# Mutating a minibinder against a Hymenobacter DUF7668 protein

The target is a DUF7668 domain-containing protein from Hymenobacter.

Target sequence: MAAGLFLGYLAIMNQHLSALMTQVVIDLVNGNYQKLVDESQEERQKPEWLEEAVRQYPGKLTQPPAEAFDGMDVYEIDGTHQVLAEFDLWVNNEPSDLTVKVLVYQPYENMRYTVWDLLVM

Starting binder sequence: MLEVVWEEVVGEDGRLELREDGLRVKAFVYEVPGDLYRLRARLWVNGKLKKALKDLENEDDDAEFEVEADPYVADVRRRNGKVYVRVRRVEQ

Here is the predicted structure of the unmutated complex.
Amino acid sequence: MAAGLFLGYLAIMNQHLSALMTQVVIDLVNGNYQKLVDESQEERQKPEWLEEAVRQYPGKLTQPPAEAFDGMDVYEIDGTHQVLAEFDLWVNNEPSDLTVKVLVYQPYENMRYTVWDLLVM
Amino acid sequence: MLEVVWEEVVGEDGRLELREDGLRVKAFVYEVPGDLYRLRARLWVNGKLKKALKDLENEDDDAEFEVEADPYVADVRRRNGKVYVRVRRVEQ
């Protein structure tokens, strides 16, 4: 019981995190920076900072294939109800070192997040 | 048989640019929340990315791991505050 329940919970969590990151990346590709800031739960980023980070990176930001999100890095923050998800954005249809970091809050099904950082790592 | 393709001593934010057969390597240490650190490495082979990481308790902790992206293997090491990368290719 416990092992099977735990594995089902992790799969549901991963589905939510992947869906959330997919939507964040869609908004970055489409230049919807104000939307990303408005939806962020904390005052961490500004639309002009996100736009500048994208503009300064050589090439064109492009939508990754769906399977790319399986490679998303997730870090659980000890002592909190939060995870930090890191995703390497795709530029010119290839994975890059331009990384978006998104802080995600429990409960994960509510899709509450903050765009934490967007930087070359 | 493995043959050394690239060996580089890199600083705190390691960067290796090798322009052979579509190979690029980058390795570095960065801080994550909670005063913890990560050693991360990225290996691009023909536009495809393989990566690995290892959590560190202290900024100057030693660590090592490999990143495999056929036909290459990158050995990544943190030692004495520096990041080292060695790339080898499996040869016949």

All structures and outcomes here are model predictions, and none has been checked by experiment.

## Variant 1: positions 30 and 47

Mutating the binder from Y to V at position 30 and G to I at position 47 gives a far poorer predicted binder than the starting design. Binder Y30, on strand 3, hydrogen-bonds to target E86 and rests against target M121, while binder loop residue G47 grazes target E94 and P95. The variant cannot be placed reliably on the target. Losing the tyrosine's contacts may matter, but so may a bulky residue in the loop.

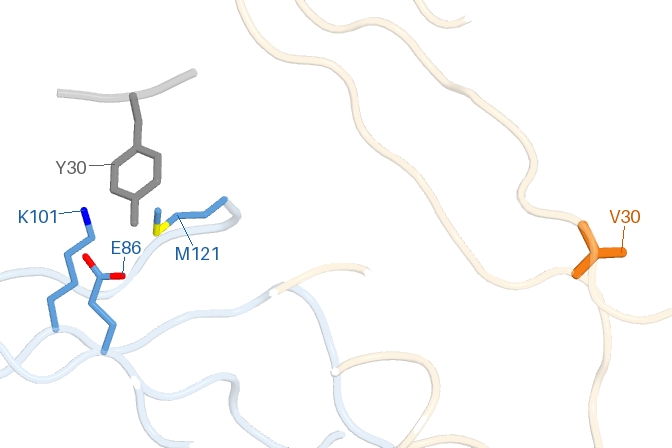
Y to V at position 30, overlaid on the earlier design's pose, with the old side chain gray, the new one orange and target E86, K101 and M121 blue. Here and below, any dashes link polar atoms that lie close in one sampled model; a bond that most other predictions lack is treated as absent in the text.

## Variant 2: positions 42 and 49

With R to N at position 42 and L to V at position 49, the variant scores below the starting design. From strand 4, binder R42 forms a salt bridge with target D88 and hydrogen-bonds to target T99 and the M121 backbone. Binder L49, on strand 5, lies against target D88 and P95. The new binding geometry is uncertain, though a short, neutral asparagine is unlikely to replace the arginine's network.

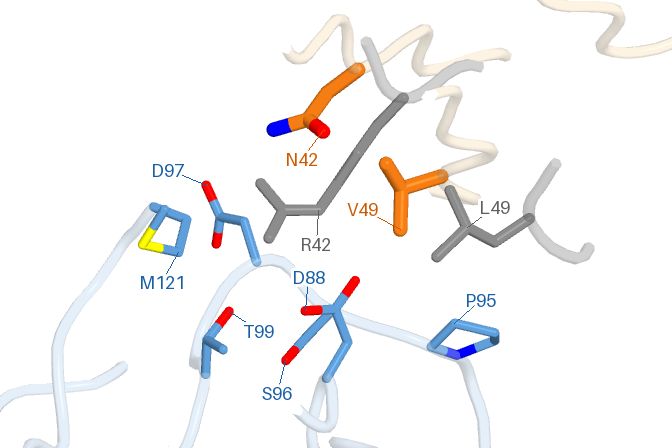
R to N at position 42 and L to V at position 49, with target D88, P95, S96, D97, T99 and M121.

## Variant 3: positions 24 and 47

R to D at position 24 with G to N at position 47 makes a poorer predicted binder than the starting design. Binder R24, on strand 3, pairs with target D97, so an aspartate would put like charges near each other. This is only a possible cause, since no dependable complex emerges and the binder's loop glycine changes too.

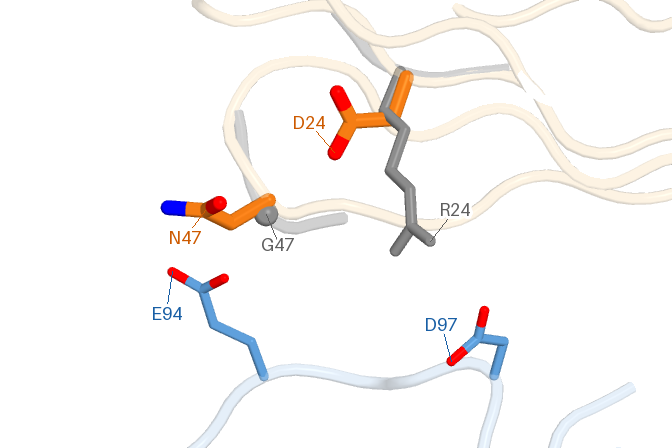
R to D at position 24 and G to N at position 47, overlaid on the earlier pose, with target E94 and D97.

## Variant 4: position 49

L to S at position 49 scores about level with the starting design. Where leucine leans on target D88 and P95, serine only brushes P95. Nearby contacts rearrange, with binder R40 trading its salt bridge to target D73 for one to D88. The leucine appears dispensable, but serine offers no gain and is not kept.

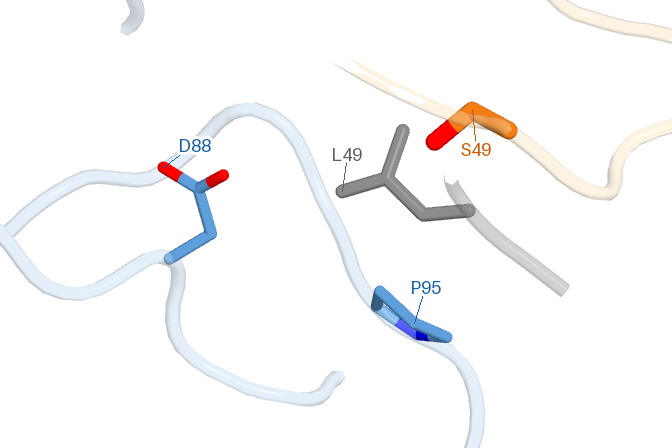
L to S at position 49, with target D88 and P95.

## Variant 5: positions 30 and 47

Combining Y to D at position 30 with G to S at position 47 leaves predicted binding about unchanged. Binder D30 gives up the tyrosine's contacts and brings a negative charge close to target E86. Meanwhile, binder S47 gains a hydrogen bond to target E94, and binder R15 gains one to the target M121 backbone. Gains and losses may cancel. The starting design remains the best design so far.

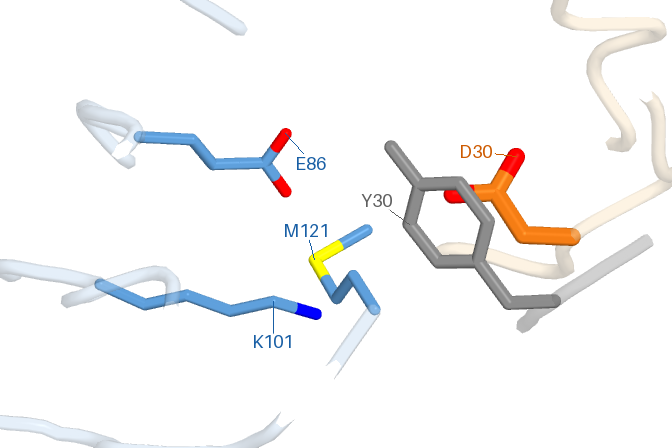
Y to D at position 30, with target E86, K101 and M121.

## Variant 6: position 30

On its own, Y to R at position 30 scores far below the starting design. Arginine might seem a natural partner for target E86, yet the variant has no trustworthy docked position. Losing the tyrosine's contacts with target E86 and M121 may contribute, but variant 5 loses them too and holds level, so the contacts do not fully explain the drop.

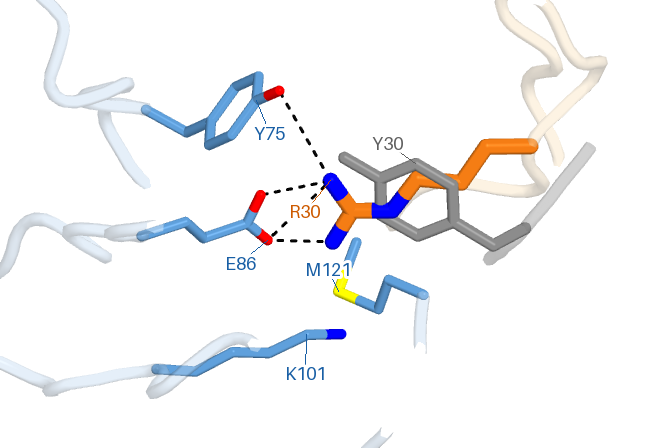
Y to R at position 30, with target Y75, E86, K101 and M121.

## Variant 7: positions 33 and 49

P to F at position 33 with L to F at position 49 makes a far better predicted binder than the starting design. Binder P33, in the loop after strand 3, touches only target I77. Phenylalanine there also reaches target L84, L103 and W116, a hydrophobic patch well suited to an aromatic ring. Binder F49 retains contact with target P95 but not D88, and binder D35 gains a hydrogen bond to target Y75.

Covering the patch is a plausible reason for the gain, although this variant does not separate the mutations. Both are carried forward in the best design so far.

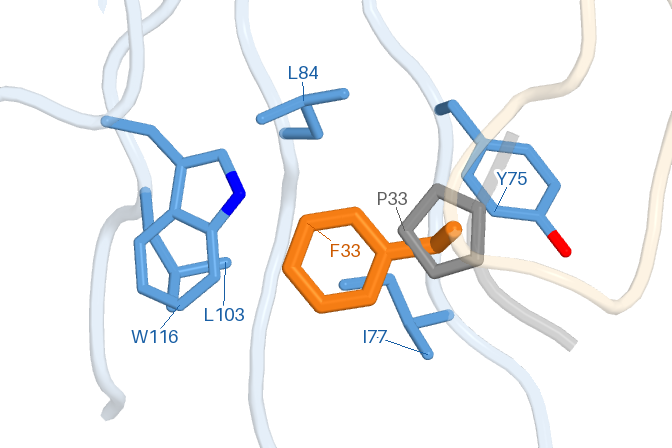
P to F at position 33, with target Y75, I77, L84, L103 and W116.

## Variant 8: positions 26 and 42

The variant carrying K to L at position 26 and R to P at position 42 scores far below the best design so far. Its placement on the target is unresolved. The mutations remove the charges that pair binder K26 with target D97 and binder R42 with target D88. Proline, lacking a backbone amide hydrogen, may also disrupt the binder's strand 4.

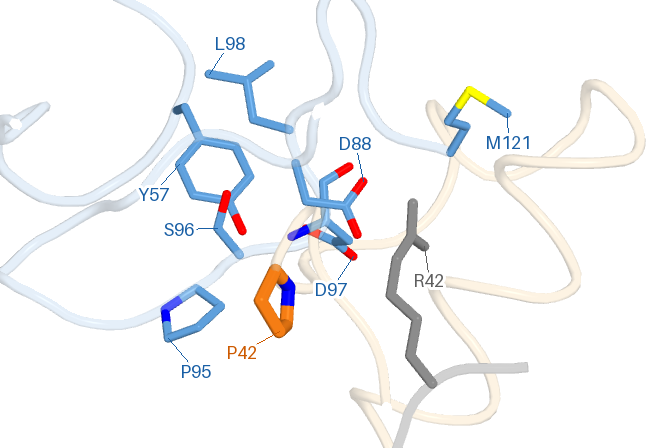
R to P at position 42, overlaid on the earlier pose, with target residues including D88, P95, D97 and M121.

## Variant 9: positions 33 and 38

F to D at position 33 plus R to E at position 38 yields a far poorer predicted binder than the best design so far. Binder D33 still meets target I77 but leaves the rest of the hydrophobic patch. On strand 4, binder R38 has a salt bridge to target E86, whereas the glutamate hydrogen-bonds to target Y75. New polar contacts elsewhere, including binder Y30 to target K101, apparently cannot offset these losses.

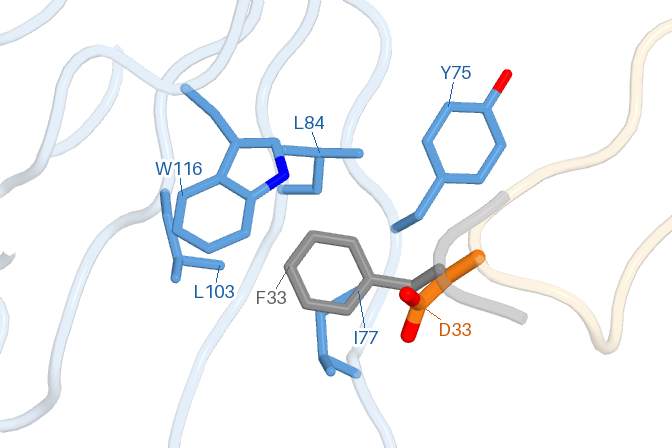
F to D at position 33, with target Y75, I77, L84, L103 and W116.

## Variant 10: position 36

L to R at position 36 scores above the best design so far and is carried forward. Like the leucine, this strand 4 arginine lies against target Y75, and its charged tip adds a salt bridge to target D78. That pairing probably accounts for the gain, which comes even though binder F33 slips off target L103 and binder D35 loses its hydrogen bond to target Y75.

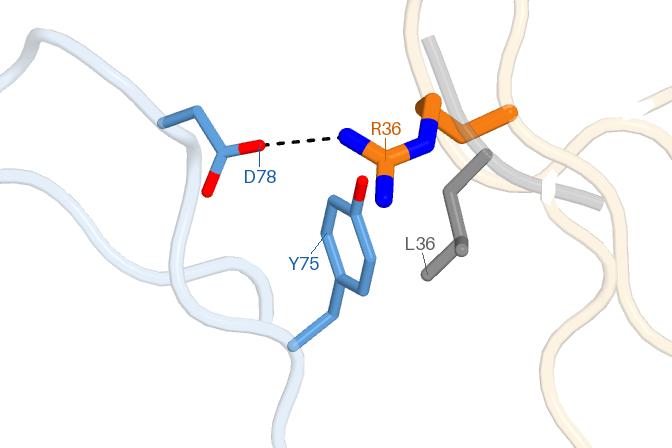
L to R at position 36, with target Y75 and D78.

## Variant 11: positions 30 and 71

With Y to E at position 30 and P to D at position 71, the variant scores far below the best design so far. Binder E30 forms a salt bridge with target K101, but sits near the like charge of target E86 and loses the tyrosine's packing. Binder position 71, in a loop, makes no lasting target contact before or after. Repulsion may contribute, though variant 5 tolerates an aspartate at position 30, and an effect of position 71 on the fold is also possible.

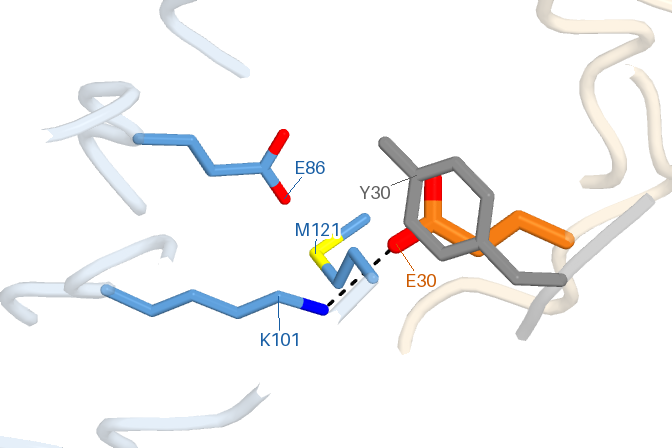
Y to E at position 30, with target E86, K101 and M121.

## Variant 12: positions 40 and 49

R to M at position 40 together with F to M at position 49 gives a better predicted binder, which becomes the best design so far. On strand 4, binder R40 forms salt bridges with target D73, E86 and D88, while methionine merely skims target M121. Binder M49 keeps the contact with target P95 and extends to S96, and binder K48 gains a salt bridge to target E94.

The contacts do not readily explain an improvement that sacrifices those salt bridges. Perhaps R40 is redundant, since binder R38, R42 and K51 serve the same acidic residues. Neither mutation can be credited alone.

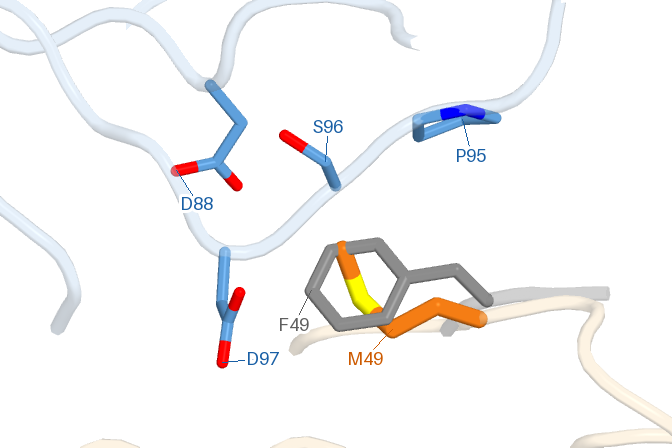
F to M at position 49, with the old binder overlaid on the new pose beside target D88, P95, S96 and D97.

## Variant 13: positions 26 and 35

K to Y at position 26 and D to Y at position 35 together score below the best design so far. Binder Y35 gains contact with target I77 and a hydrogen bond to the target D78 backbone, where the aspartate has no stable partner. However, target D97 loses its salt bridges to both binder K26 and R24, which may outweigh the additions.

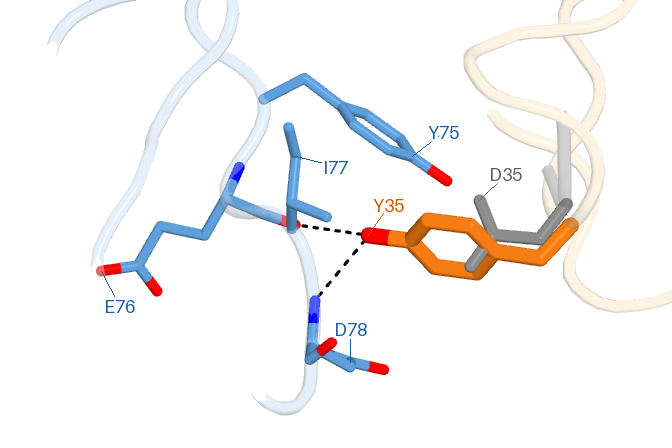
D to Y at position 35, with target Y75, E76, I77 and D78.

## Variant 14: positions 33 and 42

Pairing F to D at position 33 with R to K at position 42 produces a far poorer predicted binder than the best design so far. Binder D33 loses the ring's hydrophobic packing and only grazes target Y75, I77 and D78. Binder K42 preserves the links to target D88 and the M121 backbone, but lacks the arginine's hydrogen bond to target T99 and its packing against D97 and M121. Both losses may count.

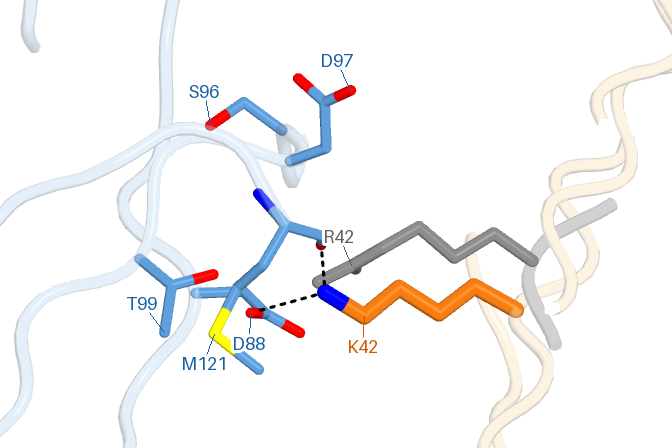
R to K at position 42, with target D88, S96, D97, T99 and M121.

## Variant 15: positions 36 and 57

R to L at position 36 with E to K at position 57 scores far below the best design so far. No reliable bound arrangement is found. Restoring leucine removes the charge that pairs with target D78, so some loss is expected from variant 10. Binder E57 sits in a loop without a persistent target contact, which leaves the lysine's role unexplained.

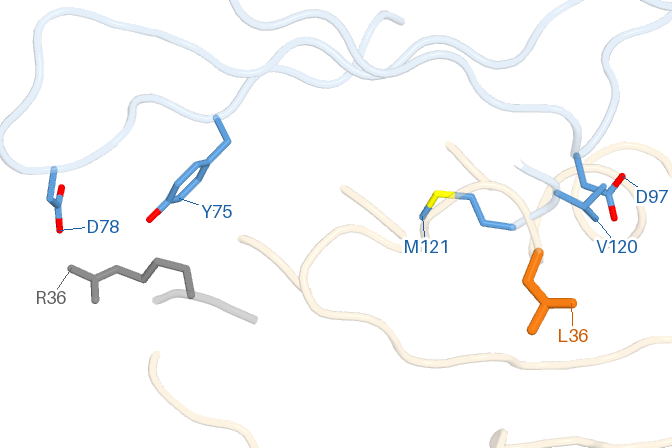
R to L at position 36, overlaid on the earlier pose, with target Y75, D78, D97, V120 and M121.

## Variant 16: position 33

Alone, F to D at position 33 makes a poorer predicted binder than the best design so far. Packing against the target's hydrophobic patch gives way to glancing contact with target Y75 and I77, while the other contacts hold. This isolates the preference for phenylalanine over a small, charged residue here. The drop is smaller than in variant 14, suggesting that lysine at position 42 carries its own cost there.

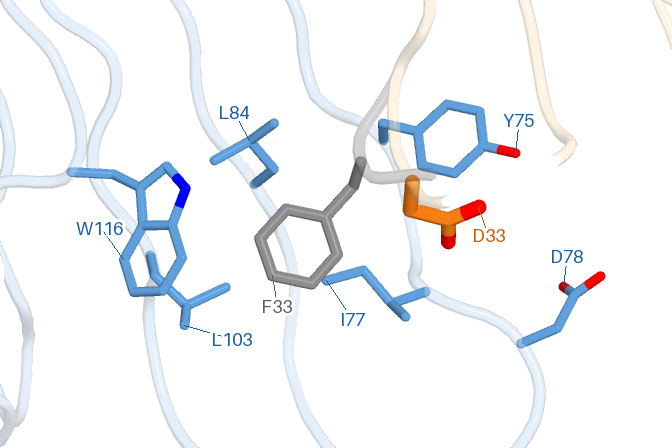
F to D at position 33, with target Y75, I77, D78, L84, L103 and W116.

## Variant 17: positions 36 and 49

The combination of R to L at position 36 and M to P at position 49 scores below the best design so far. Binder L36 stays against target Y75 but cannot pair with D78. Binder P49 touches target P95 without reaching S96, and binder K51 loses its packing against target D88. The missing salt bridge is a likely contributor, while the proline's share is unknown.

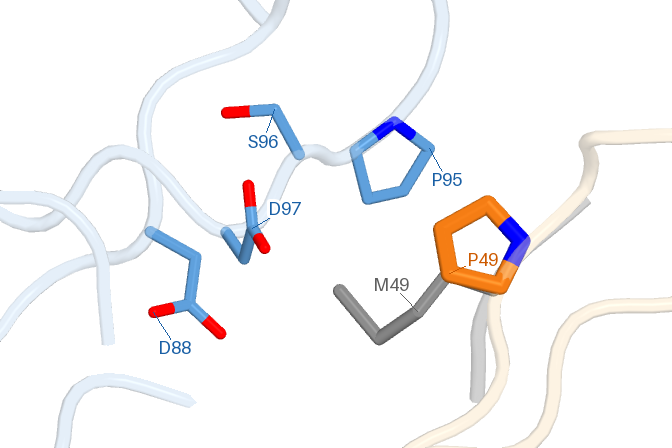
M to P at position 49, with target D88, P95, S96 and D97.

## Variant 18: positions 28 and 48

F to W at position 28 plus K to Y at position 48 gives a far poorer predicted binder than the best design so far. Binder F28, on strand 3, rests on target M121, and binder K48, on strand 5, pairs with target E94. Tryptophan may be too bulky, and tyrosine cannot keep the salt bridge. Without a convincing model of the complex, both explanations remain tentative.

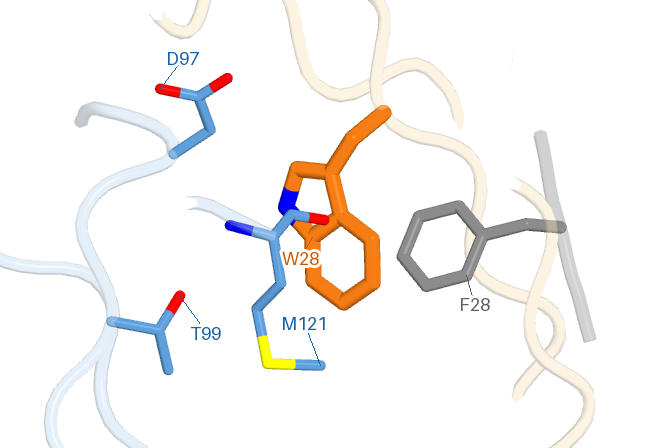
F to W at position 28, overlaid on the earlier pose, with target D97, T99 and M121.

## The final design

Variant 12 is the best overall, a far better predicted binder than the starting design, and its interface is modelled with confidence. It carries P to F at position 33, L to R at position 36, R to M at position 40 and L to M at position 49.

Final binder sequence: MLEVVWEEVVGEDGRLELREDGLRVKAFVYEVFGDRYRLMARLWVNGKMKKALKDLENEDDDAEFEVEADPYVADVRRRNGKVYVRVRRVEQ

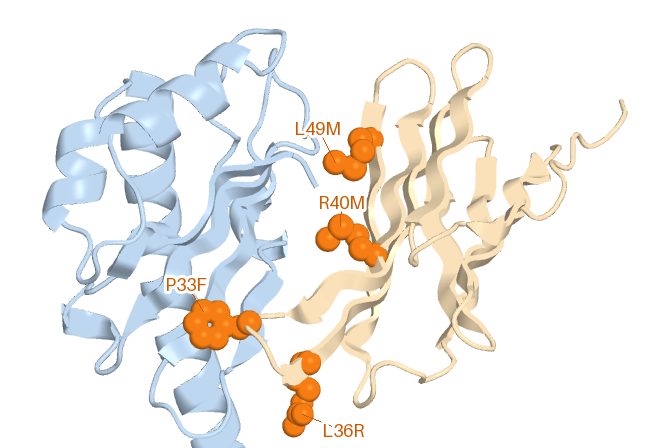
The final complex, with the target pale blue, the binder pale orange and side chains that differ from the start as orange spheres.

## What the predictions favor

The predictions favor a binder sheet that meets the target's acidic residues with well-placed positive side chains. Binder R24 and K26 pair with target D97, R38 with target E86, K48 with target E94, and K51 with target D73 and D88. Arginine suits binder position 36, where it lies along target Y75 and reaches D78. It also suits position 42, where it links target D88, T99 and M121. Positive charge is not favored everywhere: arginine at binder position 30 is strongly disfavored, and the one at position 40 appears replaceable.

Hydrophobic contacts complement these charges. Phenylalanine at binder position 33 covers the target patch of I77, L84, L103 and W116. Binder F28 and Y30 lie against target M121, with the tyrosine also hydrogen-bonding to target E86. Binder position 49, beside target P95, is more permissive, accepting serine and holding methionine in the final design.

The predictions argue against aspartate at binder position 33 and against giving up the arginine at position 36. Variants that replace binder R24, K26, F28, R38, R42 or K48, or put proline into a contacting strand, also score lower, although each carries a second mutation that may share the blame.